Substitutions in a minibinder against a phage terminase small subunit

The target is the terminase small subunit from an uncultured Caudovirales phage.

Target sequence: MATEKKKMGRPPGDTLYPNKAALKEQLVNWLSEGKTLQDFCRQEGAPAFRTMYNWEAEDTEFAADIARARNIGHDAIAEHCLSLADKEPLEVFDEAGNKRYDPGSIAWRKMQIETRVKLLAKWNPRKYGDKTILAGDDQAPVVVEASFDIFGELLKNITLKRQSE

Starting minibinder: SEEEFFKSIKEFVEEILILVSEQFNVDIDENEDFLEELKKVKDFDDIKKFLKKVAKTNGLKDIFEILLDAVEEAIKIL

Co-folded model of the target and the binder:
Amino acid sequence: MATEKKKMGRPPGDTLYPNKAALKEQLVNWLSEGKTLQDFCRQEGAPAFRTMYNWEAEDTEFAADIARARNIGHDAIAEHCLSLADKEPLEVFDEAGNKRYDPGSIAWRKMQIETRVKLLAKWNPRKYGDKTILAGDDQAPVVVEASFDIFGELLKNITLKRQSE
Amino acid sequence: SEEEFFKSIKEFVEEILILVSEQFNVDIDENEDFLEELKKVKDFDDIKKFLKKVAKTNGLKDIFEILLDAVEEAIKIL
């Protein structure tokens, strides 16, 4: 069968995705949770990654919904950073059989948190960026500013808990 | 273990590559090429070379330079 697709851009009434609007809504909700398009497309019955990408490119309202959903998803990523910081470090046993925290596990977790925090600052500078960006909007939530302080304090606490031998 | 640590680094690099490409509008074909190349990375020397290559791409430089520095620091712990 050589005519696998008259492409979705020419819908003959028996399109590959008859529930296109519902799929778009499902993606928007998925992204709002801080998840990725790649993972959405890995689900059973989901469209291919390039198909969803093309739908975003051809539908400006859908593209706007996606952008808004990803902005909401930044908060979910920030909460993941807090969850990582609260997680007990990997335990290993020394020569005497005593439990110790693995210093490599601590350093690795710090890197994961710092990377994500830097990404958040670039993606959502109003909420997670430098204070100078917020100067024009005094109504920026105090909670957002406190959240950045918490991340910084948490990273310091993880570093201080790291024990050498 | 060293093997488990390498796998963790590779998984994290993949996660960040996906997140960054989706939010910085990186060319989809270029991102697919990077993801395929990442599958072929087998050791710490390969991952450093890969990160240096990705960091030369517009829009990816800042983050992947940070990742490269972090990986180099993490390797020293081993």
């Amino acid at each position: 069968m050589a005519t696998e697709k008259k492409k979705m851009g020419r819908p003959p009434g028996d399109t590959l995705y008859p529930n296109k609007a519902a799929l778009k809504e499902q993606l928007v909700n998925w992204l709002s949770e801080g998840k990725t398009l790649q993972d959405f497309c890995r689900q059973e019955g989901a469209p291919a990654f390039r198909t969803m990408y093309n739908w975003e490119a051809e539908d400006t309202e859908f593209a706007a919904d996606i952008a808004r959903a990803r902005n909401i998803g930044h908060d979910a990523i920030a909460e993941h950073c807090l969850s990582l910081a609260d997680k007990e470090p990997l335990e290993v046993f020394d020569e005497a059989g005593n439990k110790r925290y693995d210093p490599g596990s601590i350093a690795w977790r710090k890197m994961q948190i710092e990377t994500r925090v830097k990404l958040l600052a670039k993606w959502n500078p109003r909420k997670y960026g430098d204070k100078t960006i917020l100067a024009g909007d005094d109504q920026a939530p105090v909670v957002v500013e406190a959240s950045f302080d918490i991340f910084g304090e948490l990273l310091k606490n993880i570093t201080l808990k790291r024990q050498s031998e | 273990s060293e093997e488990e640590f390498f796998k963790s680094i590779k998984e994290f690099v993949e996660e960040i590559l996906i997140l960054v490409s989706e939010q910085f509008n990186v060319d989809i074909d270029e991102n697919e090429d990077f993801l395929e190349e990442l599958k072929k990375v087998k050791d710490f020397d390969d991952i450093k070379k890969f990160l240096k290559k990705v960091a030369k791409t517009n829009g990816l430089k800042d983050i992947f330079e940070i990742l490269l520095d972090a990986v180099e620091e993490a390797i020293k712990i081993l």

All structures and outcomes here are computed rather than measured, with each effect coming from a comparison of predicted interfaces.

Step 1. I66T+L67E puts polar side chains on binder helix 4, where I66 rests against target K118 and L67 against target T115. Predicted affinity is about unchanged, so the starting design remains the parent, the best design so far. T66 keeps the K118 contact and E67 only grazes target M111 and T115, while binder V20 and I28 lose some packing. Neither original side chain seems essential in this parent.

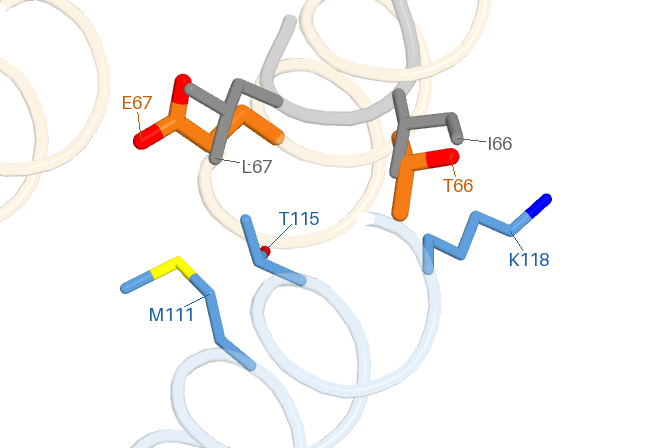
I66T+L67E beside target M111, T115 and K118, with old side chains in gray, new ones in orange and target residues in blue. The close-ups each come from a single predicted structure, whose polar contacts are dashed; some don't hold up in repeat predictions, and the text doesn't count them.

Step 2. F12Y adds a hydroxyl to a ring on binder helix 1 that nestles among target W108, M111, Q112 and T115. Predicted binding is weaker, and the parent stays. The variant cannot be placed reliably on the target, so its contacts are unknown. One possible reason is that burying a hydroxyl is costly unless it finds a hydrogen-bond partner.

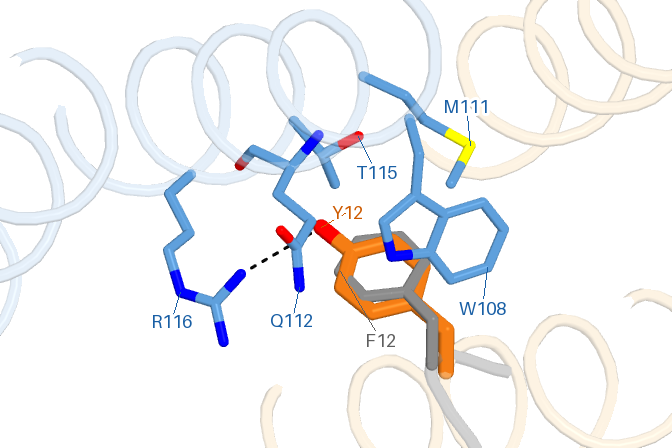
F12Y with target W108, M111, Q112, T115 and R116.

Step 3. I18M+E22R alters helix 1, where binder I18 lies against target T36 and Q38. Binder E22 touches target T36 and L37, hydrogen-bonds to the backbone of L37 and Q38, and forms a salt bridge with R70. Predicted affinity falls, and the pair is dropped. The binding geometry becomes uncertain. Arginine would probably forfeit the glutamate's hydrogen bonds and repel target R70, though I18M may contribute too.

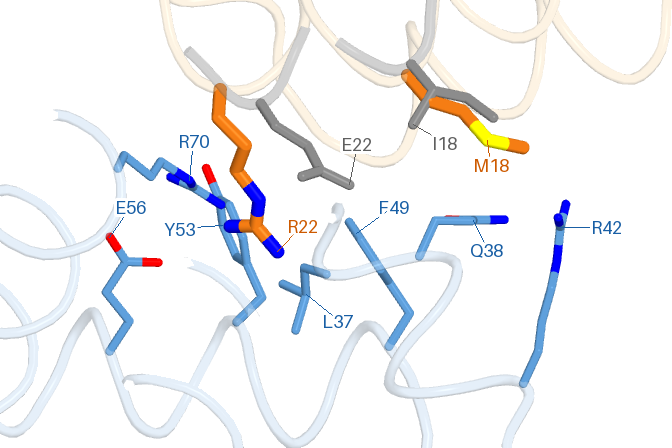
I18M+E22R laid onto the parent's pose, near target L37, Q38, R42 and R70.

Step 4. E14R+Q23I changes binder E14, which just brushes target R42, and Q23, which leans on target R70 and W123 and hydrogen-bonds to H74. The result is a predicted loss, so neither is kept. No dependable arrangement emerges for this complex. Isoleucine cannot make the H74 hydrogen bond and arginine brings positive charge toward R42, so either could be responsible.

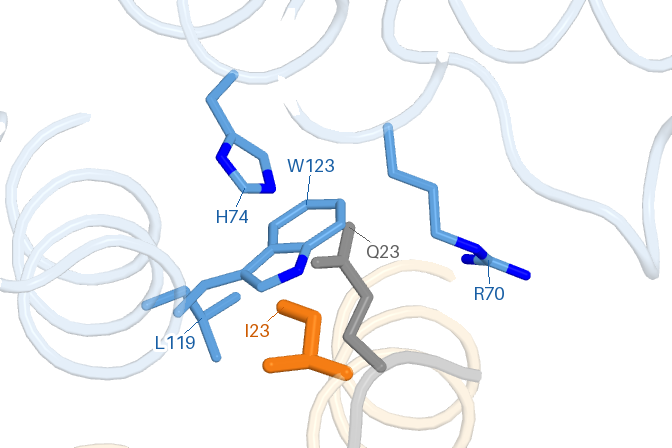
Q23I with target R70, H74, L119 and W123.

Step 5. E15Y replaces the helix 1 glutamate that pairs with target R116. Predicted affinity holds roughly level, and the parent is retained. Y15 hydrogen-bonds to the backbone of target G34 and sits against T36, while binder V20 and I28 shed some packing. The new contacts may offset the missing salt bridge.

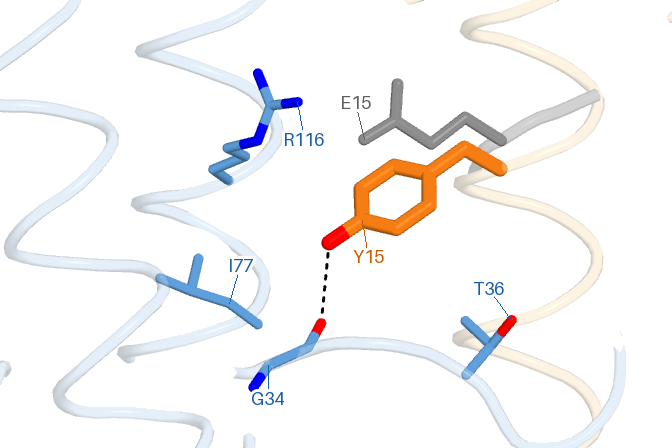
E15Y with target G34, T36, I77 and R116.

Step 6. D62N removes the charge from a helix 4 residue that forms a salt bridge with target K122. Predicted binding is much the same, and D62 stays. The asparagine hardly reaches K122, and binder I28 loses touch with target R50. The bridge apparently adds little here, as is common when water competes for both charges.

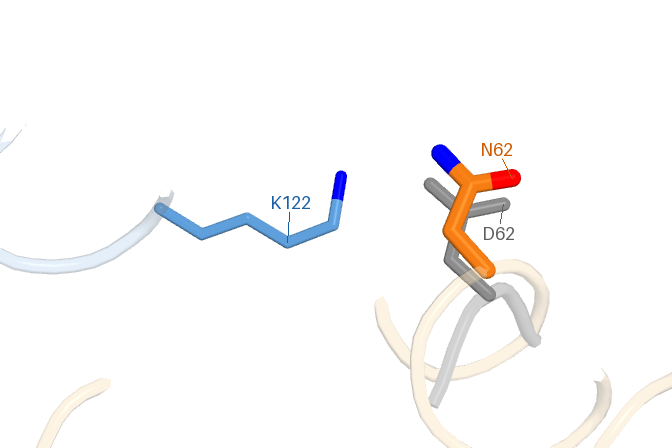
D62N beside target K122.

Step 7. I63S puts a small polar residue on helix 4 in place of an isoleucine that presses against target L119 and K122. Predicted affinity rises sharply, and this variant becomes the parent. S63 itself only skims target L119 and W123, but contacts shift elsewhere. Binder E73 meets target M111, binder A74 meets target W108, and binder S8 trades packing for a hydrogen bond to W108. Meanwhile, binder F12 leaves target M111, and binder I16 leaves target T115. Removing bulk may let helix 4 settle better along the target, since the serine's own contacts do not explain the gain.

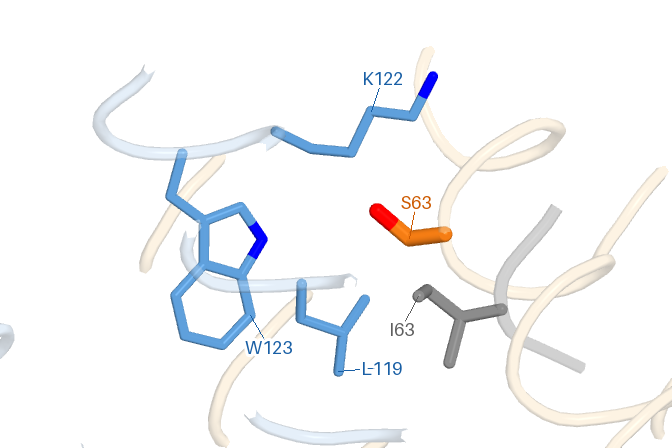
I63S with target L119, K122 and W123.

Step 8. A70N lengthens a helix 4 side chain that makes only faint contact with target M111 and T115. The substitution is predicted to stabilize the complex and is carried forward. N70 hydrogen-bonds to T115, which plausibly helps by giving that threonine a polar partner. Helix 1 adjusts too: binder I9 and F12 exchange target W108 for M111, I16 regains target T115, and S8 loses its hydrogen bond.

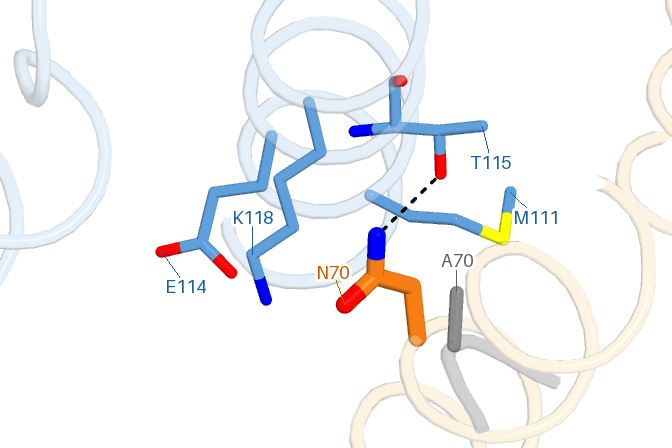
A70N with target M111, E114, T115 and K118.

Step 9. L67R+I77F changes helix 4 at binder L67, which grazes target T115, and binder I77, which rests on target P103 and A107. Predicted affinity decreases steeply, and the parent stands. The variant's placement is too uncertain to read contacts from. Arginine may be unwelcome near the target's lysines, or phenylalanine too bulky for its site, but the pair does not separate these possibilities.

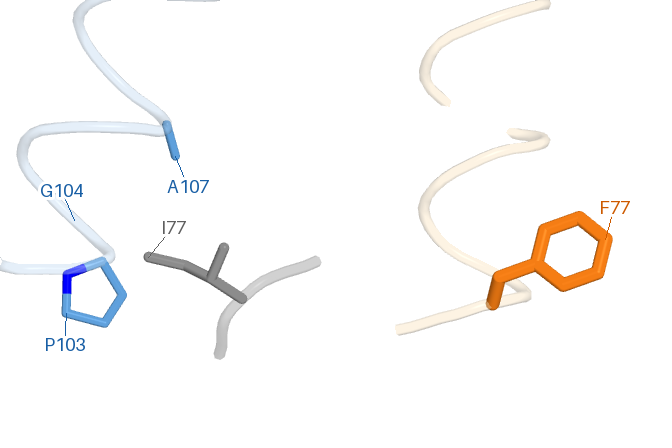
I77F laid onto the parent's pose, with target P103, G104 and A107.

Step 10. V20I+F24M reshapes the end of helix 1, where binder V20 scarcely reaches target L119 and W123, and F24 lies against W123. There is a predicted gain, and both substitutions join the parent. I20 now fits against L119 and W123, while M24 makes only light contact with W123. Binder D62 again pairs with target K122, binder I16 moves from target L119 to R116, and binder N70 loses its hydrogen bond. Better filling of this hydrophobic patch is a likely reason, although neither substitution is tested alone.

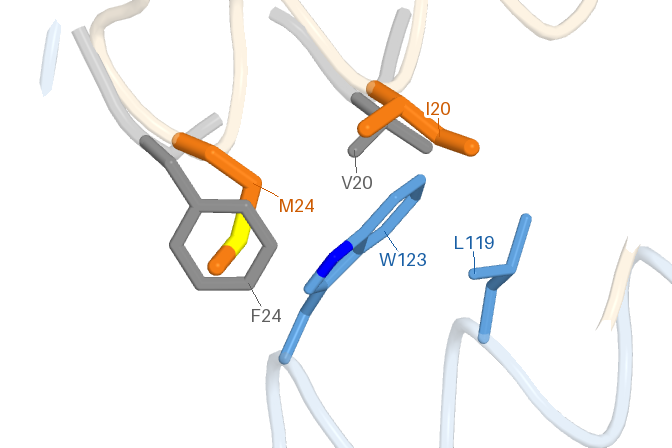
V20I+F24M with target L119 and W123.

Step 11. L19A trims a helix 1 leucine that spans target T36, I77 and W123. Predicted affinity hardly moves, and L19 is retained. A19 reaches only W123, which binder I20 no longer packs against, and binder N31 gains a hydrogen bond to target Q38. That bond may compensate, or the leucine may contribute less than its contacts suggest.

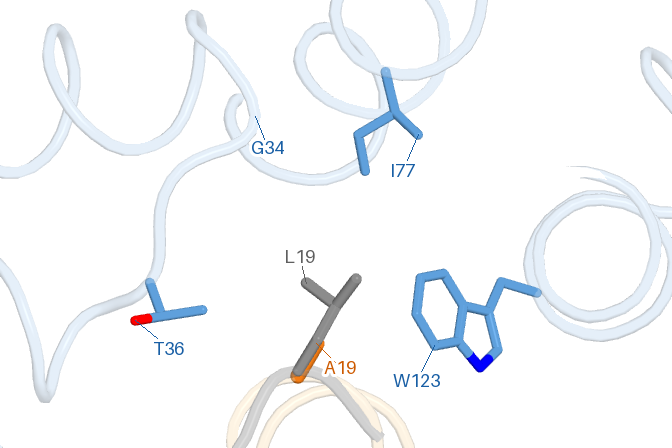
L19A with target G34, T36, I77 and W123.

Step 12. S8A removes the hydroxyl from a helix 1 serine that now only brushes target W108. Predicted binding is essentially unchanged, as is the parent. Alanine makes the same glancing contact, suggesting that the hydroxyl does little at this stage.

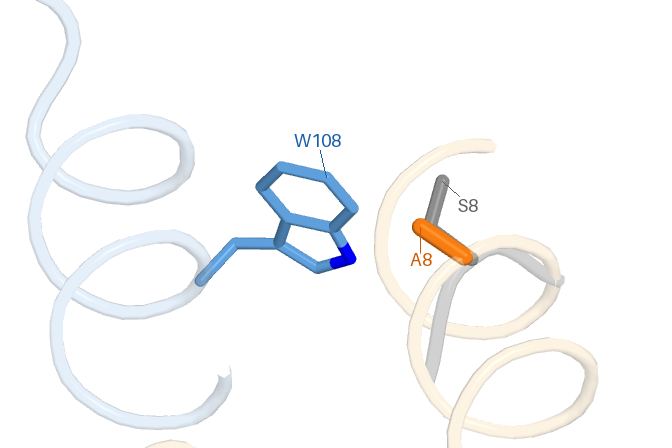
S8A beside target W108.

Step 13. I28Y places an aromatic ring on binder helix 2, where isoleucine sits against target F49, R50 and Y53. There is no clear predicted gain or loss, so I28 stays. Y28 covers the same residues, and hydrogen bonds appear between the binder's V26 backbone and target Y53, and between binder N31 and target Q38. The patch seems to accept either side chain, with no evident benefit from the extra bonds.

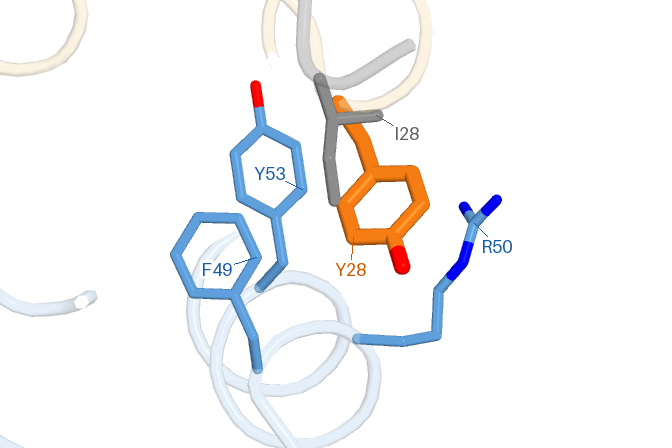
I28Y with target F49, R50 and Y53.

Step 14. F12K+E14R adds positive charge to helix 1, where binder F12 contacts target M111, Q112 and T115, and E14 now forms a salt bridge with target R42. Predicted binding is far weaker, and the pair is discarded. K12 keeps only Q112, and R14 sits close to the like-charged R42. Binder I9, I20 and N70 lose packing, although L67 gains contact with target T115 and N70 hydrogen-bonds to it. Lost hydrophobic contact and charge repulsion are both plausible causes, in line with steps 2 and 4.

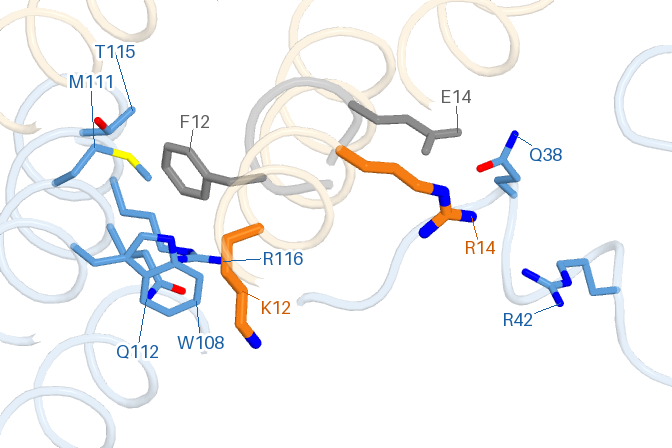
F12K+E14R with target R42, M111, Q112, T115 and their neighbors.

Step 15. I20R+D29L replaces binder I20, which fits against target L119 and W123, and D29, the helix 2 partner of target R50. The pair is predicted to destabilize the complex greatly and is not adopted. No trustworthy binding pose results. Putting a charge into a hydrophobic patch could explain this, as could removing the R50 salt bridge.

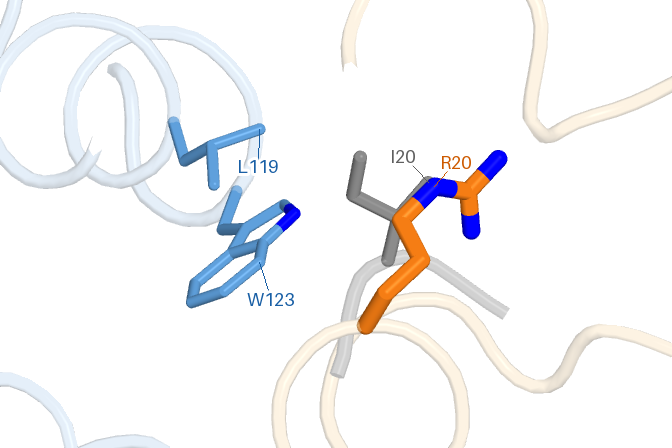
I20R with target L119 and W123.

The best design overall is the parent from step 10, carrying V20I+F24M+I63S+A70N. Its predicted binding is far stronger than that of the starting design, and its interface is modelled with confidence.

Final sequence: SEEEFFKSIKEFVEEILILISEQMNVDIDENEDFLEELKKVKDFDDIKKFLKKVAKTNGLKDSFEILLDNVEEAIKIL

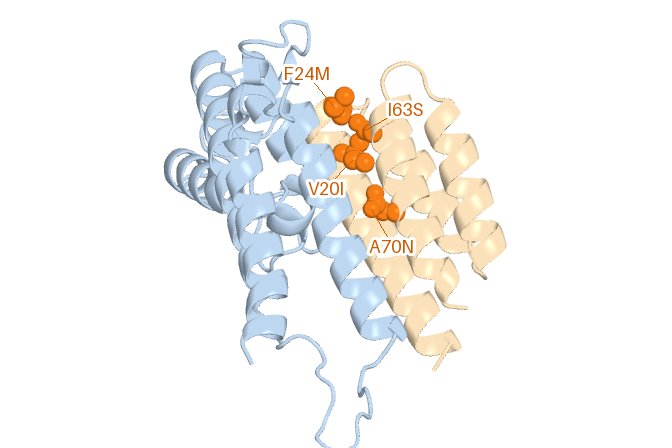
The final complex, with the target in pale blue, the binder in pale orange and the side chains of V20I+F24M+I63S+A70N as orange spheres.

For this target, the predictions favor a binder that lays hydrophobic side chains along target M111, T115, L119 and W123. Binder I9, F12, I16, I20 and I66 cover this strip, with A74 and I77 extending the contact toward target A107 and P103. Phenylalanine is preferred to tyrosine at binder position 12, and isoleucine at 20 does well alongside methionine at 24. On helix 4, the clearest individual preferences are for a small serine over isoleucine at 63 and a polar asparagine over alanine at 70.

Around that strip the target is rich in positive charge, and the favored design answers with acids: binder E14, E22 and D29 face target R42, R70 and R50, while binder Q23 hydrogen-bonds to target H74. Support for keeping these comes only from paired substitutions. The acids at binder positions 15 and 62 appear replaceable, and positions 8, 19 and 28 tolerate the changes tried. Above all, the predictions argue against adding arginine or lysine to this face of the binder: every variant that does so loses predicted affinity, though always with a second substitution present.